# Side-chain swaps in a nanobody against a lupin cupin protein

The target was an (S)-ureidoglycine aminohydrolase cupin domain-containing protein from Lupinus, possibly a single domain of it.

Target sequence: MTISEINGVMIETQPPQSKLEMVGIKNWGVWESAPVKFTKTFTQAQVTAYIVEGKFNFTVEGNAETIELGVGDMANFPIDSIVTFDIIQPLKIRYLVEN

The site centered on the target's helical residues Ser18, Lys19, Glu21, Met22 and Val23. Around them lay the N-terminus, Glu12, Pro16, Asn27, Trp28, and the strand residues Leu96 and Glu98.

The binder was a nanobody, numbered sequentially rather than by an antibody scheme.

Starting design: QVQLQESGGGLVQAGGSLRLSCAASGTTGGIDVMGWYRQAPGKERELVAGITSGGRTHYADSVKSRFTISRDNAKNTVYLQMNSLKPEDTAVYYCAAHSDYGFDRLYWGQGTQVTVSS

The two are predicted to dock like this:
């Protein structure tokens, strides 16, 4: 398993099932999207996303690196992050919004 | 290298209350979620409650409204307030913590017995 950070965005590849259980992943929100590219600014809340289906790339403002996440990966997008997403396979995520 | 030390278990009459504590020591800087599991004789270990470093809580349906998890991040300590206890709550209660430090590590305490008499 790998934990990394890019401009405040925390990335955890393949968190263990025990962590998913303890955070209550089964009660998180569900969001689905077809492939699409968009930019989001996280102005009022941080968002944690766990990928159930599909994959996307993202780039965080201020860093040129493109990061790909797929099934079983988790990322936290903090307040004030500006992130360009490129959804490259039909996506389903579980997500948690925290202020 | 996280060590978890539970306390607060014991024998209590049905309807009573207990408060469990679990203090984390060692390399605690990466702990991002803590929680409690329990295991009754002949049953699988099950989640009771979890709490993130940001304070978000999650409860098993069987304990919702009766148990309250809380966390003191400065002390790296998690608490479980157990009210309106039932004989069905009898189990060994285990503290658990997940840490991002180094490898993603899951740590367990040694367990504390809670026995609820009718």
């Amino acid at each position: 398993m790998t934990i990394s950070e890019i401009n405040g965005v925390m990335i955890e590849t393949q968190p263990p099932q025990s962590k998913l259980e303890m955070v209550g992943i089964k009660n998180w929100g569900v969001w689905e999207s077809a492939p699409v590219k968009f930019t989001k600014t996280f102005t009022q809340a941080q968002v944690t996303a766990y990928i159930v289906e599909g994959k996307f790339n993202f780039t965080v403002e201020g860093n040129a690196e493109t990061i790909e996440l797929g099934v079983g990966d988790m990322a936290n997008f903090p307040i004030d992050s500006i992130v360009t997403f490129d959804i490259i396979q039909p996506l389903k995520i579980r997500y948690l919004v925290e202020n | 290298q996280v060590q978890l030390q539970e306390s607060g278990g014991g024998l209590v009459q049905a309807g009573g209350s207990l408060r469990l504590s679990c203090a984390a020591s060692g390399t605690t800087g990466g702990i991002d979620v803590m929680g409690w599991y329990r295991q009754a004789p002949g049953k699988e270990r099950e989640l009771v409650a979890g709490i993130t470093s940001g304070g978000r809580t999650h409860y098993a349906d069987s304990v919702k409204s009766r148990f309250t998890i809380s966390r003191d991040n400065a002390k790296n300590t998690v608490y479980l307030q157990m009210n309106s206890l039932k004989p069905e709550d009898t189990a060994v209660y285990y503290c658990a913590a997940h840490s991002d430090y180094g490898f993603d590590r899951l740590y367990w305490g040694q367990g504390t017995q809670v026995t609820v008499s009718s």

All structures were modeled, so every binding effect here is a prediction, not a measurement. Each step applied script-chosen swaps to the incumbent, the best design up to that point.

## Step 1: T52S

Consider T52S, at a CDR2 threonine that grazed target Val23. Relative to the incumbent, predicted affinity was lowered. The variant had no reliable pose. Serine lacks threonine's methyl group, so even that small nonpolar contact may have mattered.

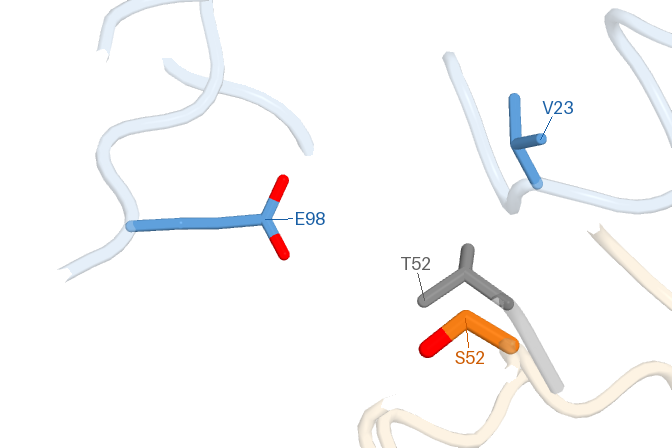
T52S near target Val23 and Glu98, with the old side chain gray, the new one orange and target residues blue. Dashes in these pictures mark polar contacts in a single prediction; a bond that most other predictions lack is treated as absent in the text.

## Step 2: D32N+D104Y

Binder Asp32 in CDR1 formed a salt bridge with target Lys19, and binder Asp104 in CDR3 rested against target Met1. Both lay near the like-charged target Glu12. Judged against the incumbent, D32N+D104Y conferred diminished predicted binding. No dependable pose emerged. Losing the salt bridge or adding a bulky ring could have outweighed any relief of repulsion.

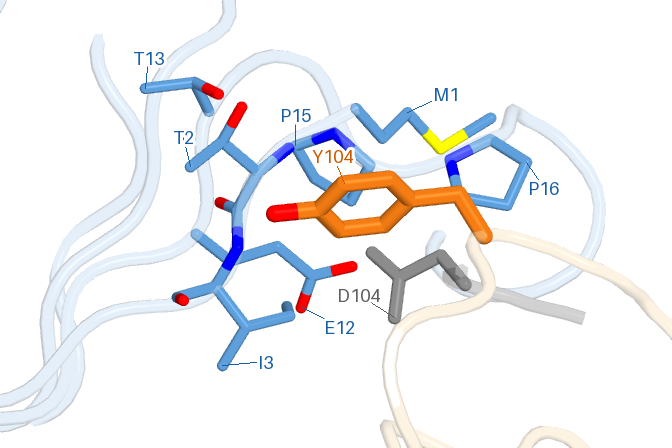
D104Y overlaid on the earlier pose, near target Met1, Ile3 and Glu12.

## Step 3: G35R+H58P

Binder Gly35 in CDR1 lightly touched target Met22, while His58 in CDR2 lay against target Gly24 and hydrogen-bonded to Asn27. Predicted affinity for the G35R+H58P variant went down sharply. Its placement was uncertain. Arginine may have been too large, and proline cannot reproduce histidine's hydrogen bond, but the effects were not separable.

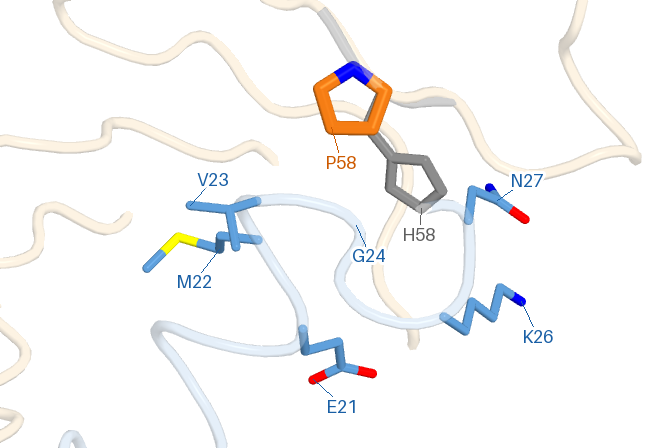
H58P overlaid on the earlier pose, near target Gly24 and Asn27.

## Step 4: A96T+D104K

In the binder's CDR3, Ala96 brushed target Met22, and Asp104 sat by target Met1 and Glu12. Under A96T+D104K, modeled binding was much worse. The complex could not be placed with confidence. Lysine might have complemented target Glu12, but it might also have repelled Lys19, and threonine could have crowded Met22.

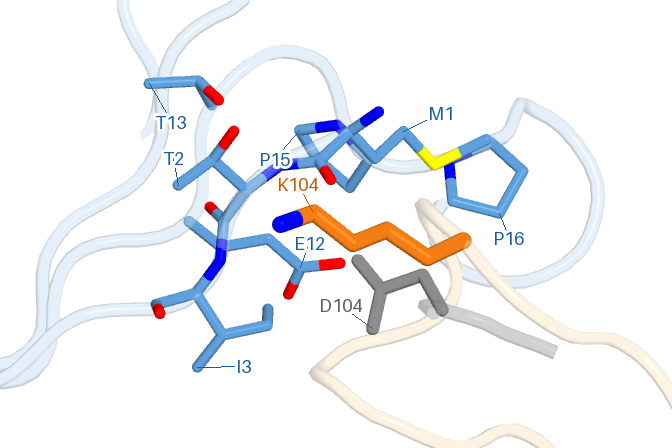
D104K overlaid on the earlier pose, near target Met1, Ile3 and Glu12.

## Step 5: G35R+T52V

Binder Gly35 and Thr52 made marginal contact with target Met22 and Val23, respectively. Note on G35R+T52V: predicted binding went down steeply. Again there was no trustworthy pose. The arginine shared with step 3 was the natural suspect, though neither step isolated it.

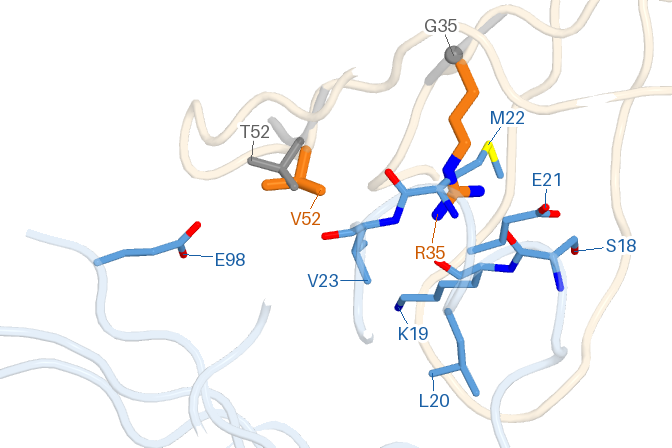
G35R and T52V overlaid on the earlier pose, near target Met22, Val23 and Glu98.

## Step 6: T52K+H98E

Consider T52K+H98E, which replaced the binder threonine beside target Val23 and the CDR3 histidine lying against target Pro16 and Lys19. Expected affinity fell far below the incumbent's. The pose was unresolved. Plausibly, lysine suited the nonpolar valine poorly, or the new glutamate came too near target Glu12.

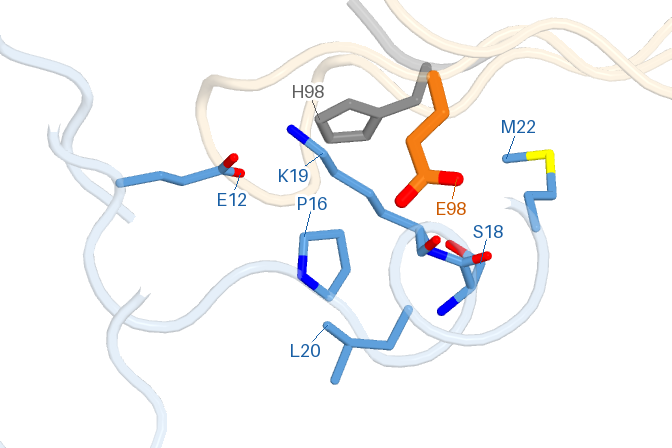
H98E overlaid on the earlier pose, near target Glu12, Pro16 and Lys19.

## Step 7: D100N

Binder Asp100 in CDR3 touched target Ile3 and formed a salt bridge with Lys19, but also lay close to Glu12. Judged against the incumbent, D100N conferred improved predicted binding, and it became the new incumbent.

Asn100 kept the contact with target Ile3 while shedding both the salt bridge and the repulsion. Binder His98 gained hydrogen bonds to target Ser18 and the Lys19 backbone, and binder Leu106 lost contact with Ser18. With binder Asp32 and Asp104 also near target Glu12, this patch had probably been too acidic, and asparagine removed a charge while preserving shape.

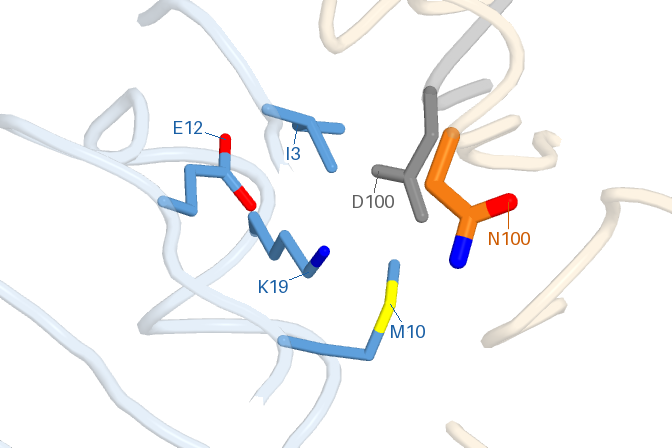
D100N among target Ile3, Met10, Glu12 and Lys19.

## Step 8: G35V

G35V added a branched side chain where binder Gly35 skimmed target Met22. Predicted affinity for this variant dropped heavily. It had no credible pose. Together with the arginine variants, this single swap suggested that there was little room between position 35 and the methionine.

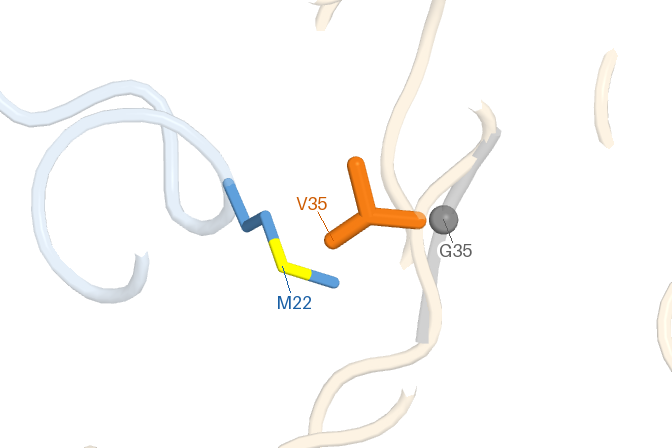
G35V overlaid on the earlier pose, beside target Met22.

## Step 9: A97P

Binder Ala97, at the base of CDR3, made only glancing contact with target Met22. Under A97P, computed binding was far worse. No pose was well supported. So faint a contact explained little; proline, rigid and lacking a backbone NH, may have distorted the strand leading into the loop.

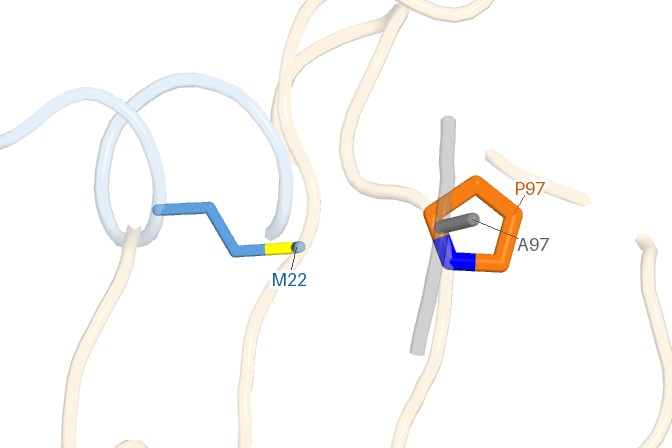
A97P overlaid on the earlier pose, beside target Met22.

## Step 10: S99G+D104S

Binder Ser99 had no persistent target contact. In the current incumbent, Asp104 shared a backbone hydrogen bond with target Met1, lay against Ile3, Glu12 and Pro16, and formed a salt bridge with Lys19. Note on S99G+D104S: predicted binding declined greatly.

Gly99 just reached target Ile3 and Lys19, and Ser104 made only a hydrogen bond to Glu12. The lost packing and salt bridge were a likely cost, though glycine could also have loosened CDR3.

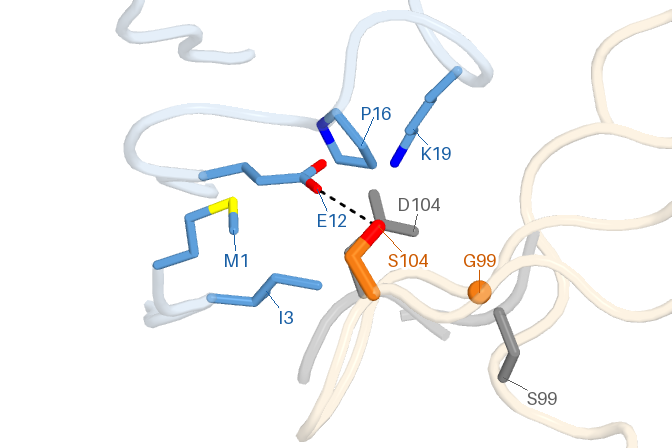
D104S and S99G near target Met1, Ile3, Glu12, Pro16 and Lys19.

## Step 11: V33A+D104S

Consider V33A+D104S. Binder Val33 in CDR1 covered target Met22 and Val23, and Asp104 linked the target's N-terminus with Lys19. Relative to the incumbent, predicted affinity was greatly lowered.

Ala33 reached only target Met22. Ser104 touched target Met1 and Ile3 and hydrogen-bonded to Glu12, but made no salt bridge. Binder Thr52 gained packing on target Val23, while binder Ala96 lost Met22 and His98 lost Ser18. Thinner nonpolar coverage and the missing charge pair could both have contributed.

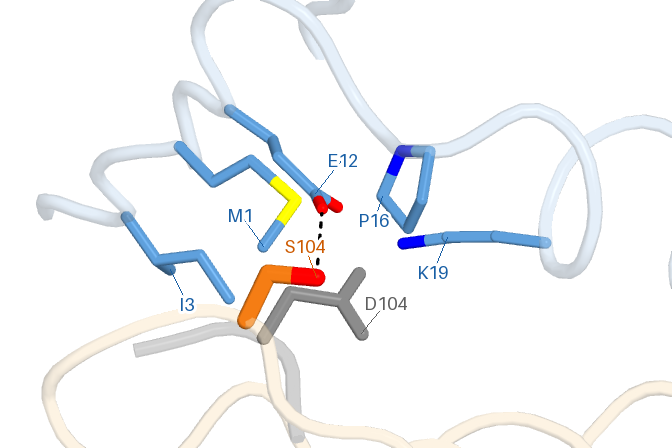
D104S near target Met1, Ile3, Glu12, Pro16 and Lys19.

## Step 12: R56Y+H58N

In the binder's CDR2, Arg56 leaned on target Leu96, and His58 contacted target Gly24 and Asn27. Judged against the incumbent, R56Y+H58N conferred stronger predicted binding, and both swaps were carried forward alongside D100N.

Tyr56 lay against target Trp28 as well as Leu96, a nonpolar surface suited to an aromatic ring. Asn58 preserved histidine's contacts and added a hydrogen bond to the target Glu21 backbone. Elsewhere, binder Tyr37 bonded to the target Ser18 backbone, Thr52 settled against target Val23, and His98 traded its hydrogen bonds to target Ser18 and Lys19 for one to Glu12. Either swap, or both, could have driven the gain.

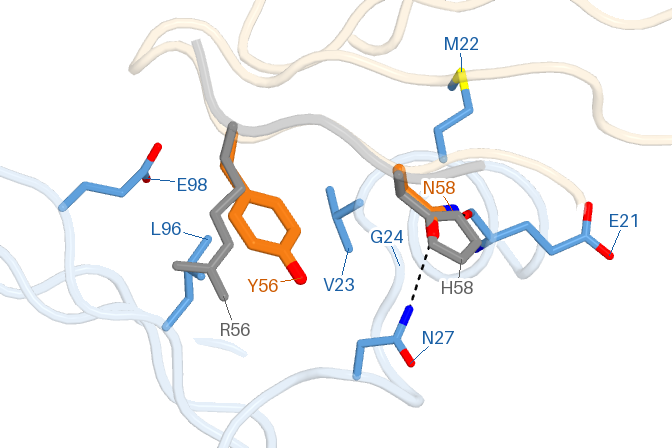
H58N and R56Y near target Glu21, Gly24, Asn27 and Leu96.

## Step 13: N58L+S99T

Binder Asn58 hydrogen-bonded to target Asn27 and the Glu21 backbone, whereas Ser99 scarcely met target Ile3. Predicted affinity for the N58L+S99T variant went down sharply. No convincing pose remained. Leucine's side chain can form neither hydrogen bond, a plausible cause, although the threonine may have contributed.

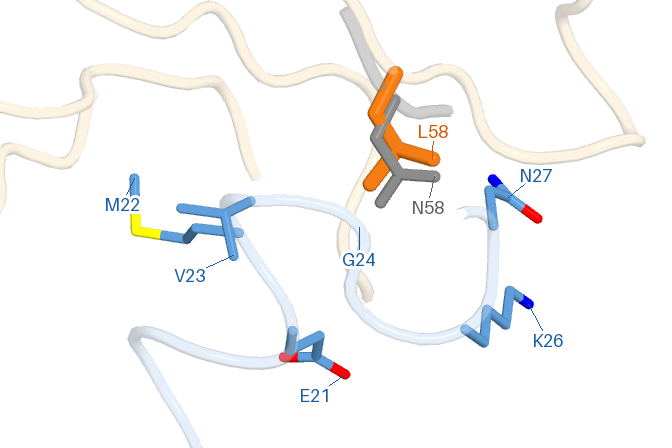
N58L near target Glu21, Gly24 and Asn27.

## Step 14: L106N

Binder Leu106 in CDR3 lay against target Ser18. Under L106N, modeled binding was better, and the swap joined the incumbent.

Asn106 hydrogen-bonded to target Ser18 and touched Pro16, which binder Arg105 now also contacted. An amide probably suited the serine hydroxyl better than a hydrocarbon side chain had.

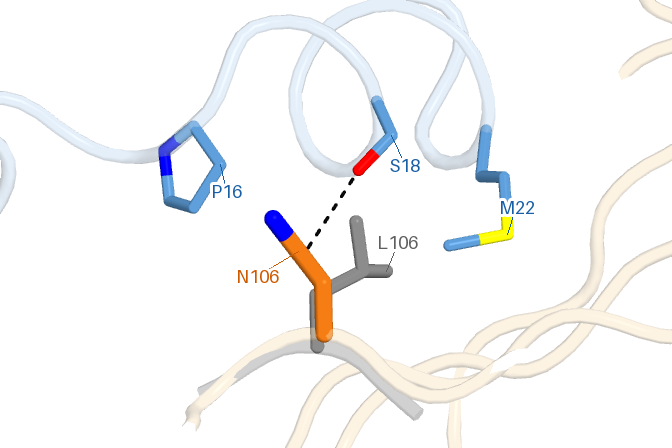
L106N near target Pro16, Ser18 and Met22.

## Step 15: T52M

By this point, binder Thr52 rested on target Val23 and hydrogen-bonded to Glu98. Note on T52M: predicted binding stayed roughly put, and the incumbent was retained.

Met52 kept target Val23 and reached Leu96 but gave up the hydrogen bond. The extra nonpolar contact appeared to offset the lost polar one.

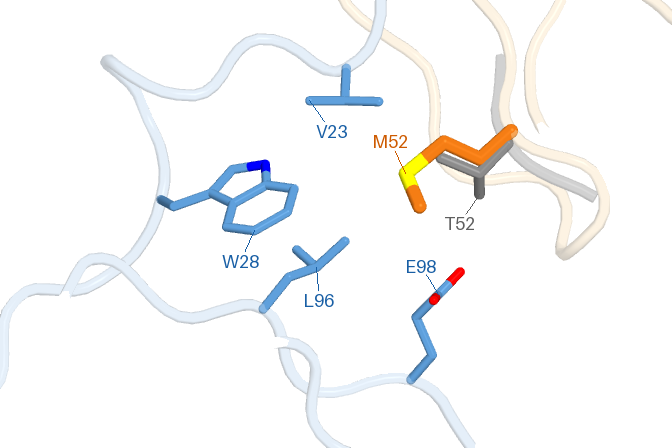
T52M near target Val23, Trp28, Leu96 and Glu98.

## Step 16: Y56F+S99T

Consider Y56F+S99T, where binder Tyr56 spanned target Trp28 and Leu96, and Ser99 grazed target Ile3. Expected affinity ended up far below the incumbent's.

Phe56 retained only target Leu96, Thr99 still only brushed Ile3, and binder Arg105 lost target Pro16. The tyrosine hydroxyl may have helped the ring reach Trp28. However, S99T also appeared in step 13 and could have disturbed CDR3 both times.

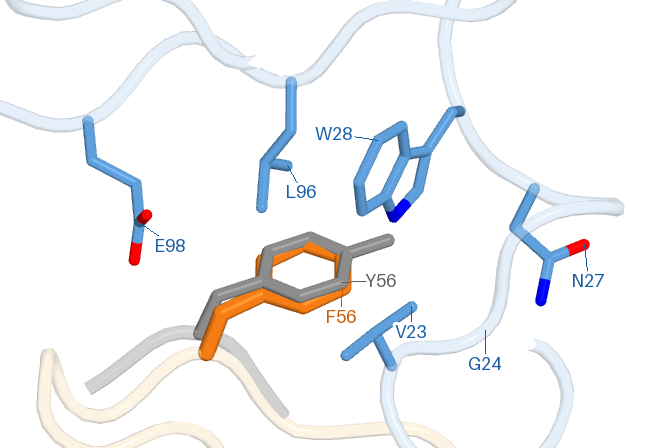
Y56F near target Trp28, Leu96 and Glu98.

## Step 17: H98S

Binder His98 hydrogen-bonded to target Glu12 and lay against Pro16 and Lys19. Judged against the incumbent, H98S conferred greatly diminished predicted binding.

Ser98 touched only target Lys19. Binder Val33 gained contact with that lysine, but Thr52 lost target Val23 and Tyr56 lost target Trp28. The histidine ring probably filled space and supplied a bond that serine could not, helping to seat the whole nanobody.

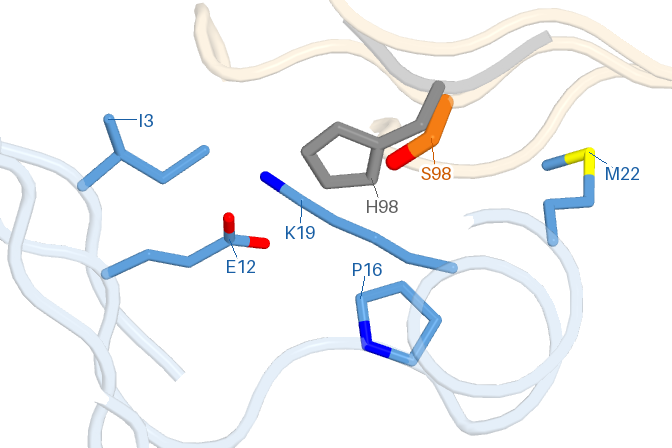
H98S near target Glu12, Pro16 and Lys19.

## What the target wants from a binder

The best design came from step 14 and carried R56Y+H58N+D100N+L106N. It had a confidently modeled interface and far better predicted binding than the starting design.

Final design: QVQLQESGGGLVQAGGSLRLSCAASGTTGGIDVMGWYRQAPGKERELVAGITSGGYTNYADSVKSRFTISRDNAKNTVYLQMNSLKPEDTAVYYCAAHSNYGFDRNYWGQGTQVTVSS

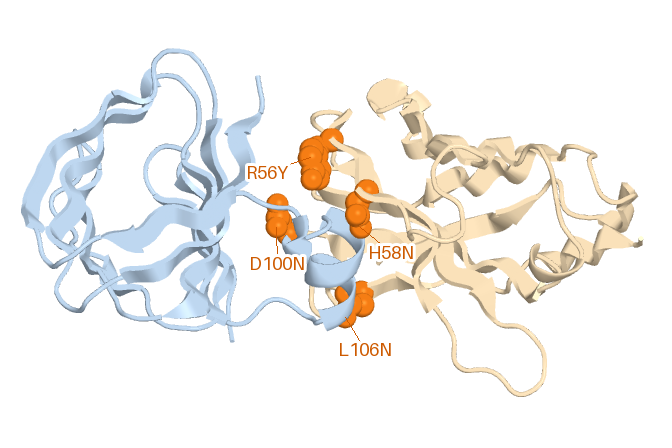
The final complex, with the target pale blue, the binder pale orange and side chains changed from the start as orange spheres.

The predictions favored close nonpolar coverage of target Met22 and Val23, supplied by binder Val33, Tyr37, Leu47, Thr52 and Ala96, with framework Tyr37 also hydrogen-bonding to target Glu21. Binder position 52 accepted threonine or methionine. The favored CDR2 paired tyrosine at 56, against target Trp28 and Leu96, with asparagine at 58, bonded to target Asn27 and the Glu21 backbone.

Around target Glu12 and Lys19, the models favored balanced charge. Binder Asp32 paired with the lysine, Arg105 paired with the glutamate, and neutral Asn100 rested on target Ile3 and Met10. They also preferred histidine at binder position 98 and an amide at 106, facing target Ser18.

The predictions argued against bulk at binder position 35, proline at 97, serine at 52 or 98, and an acid at 100. More tentatively, since those swaps only came in pairs, they favored keeping binder Ser99 and Asp104 and avoiding nonpolar side chains at 58.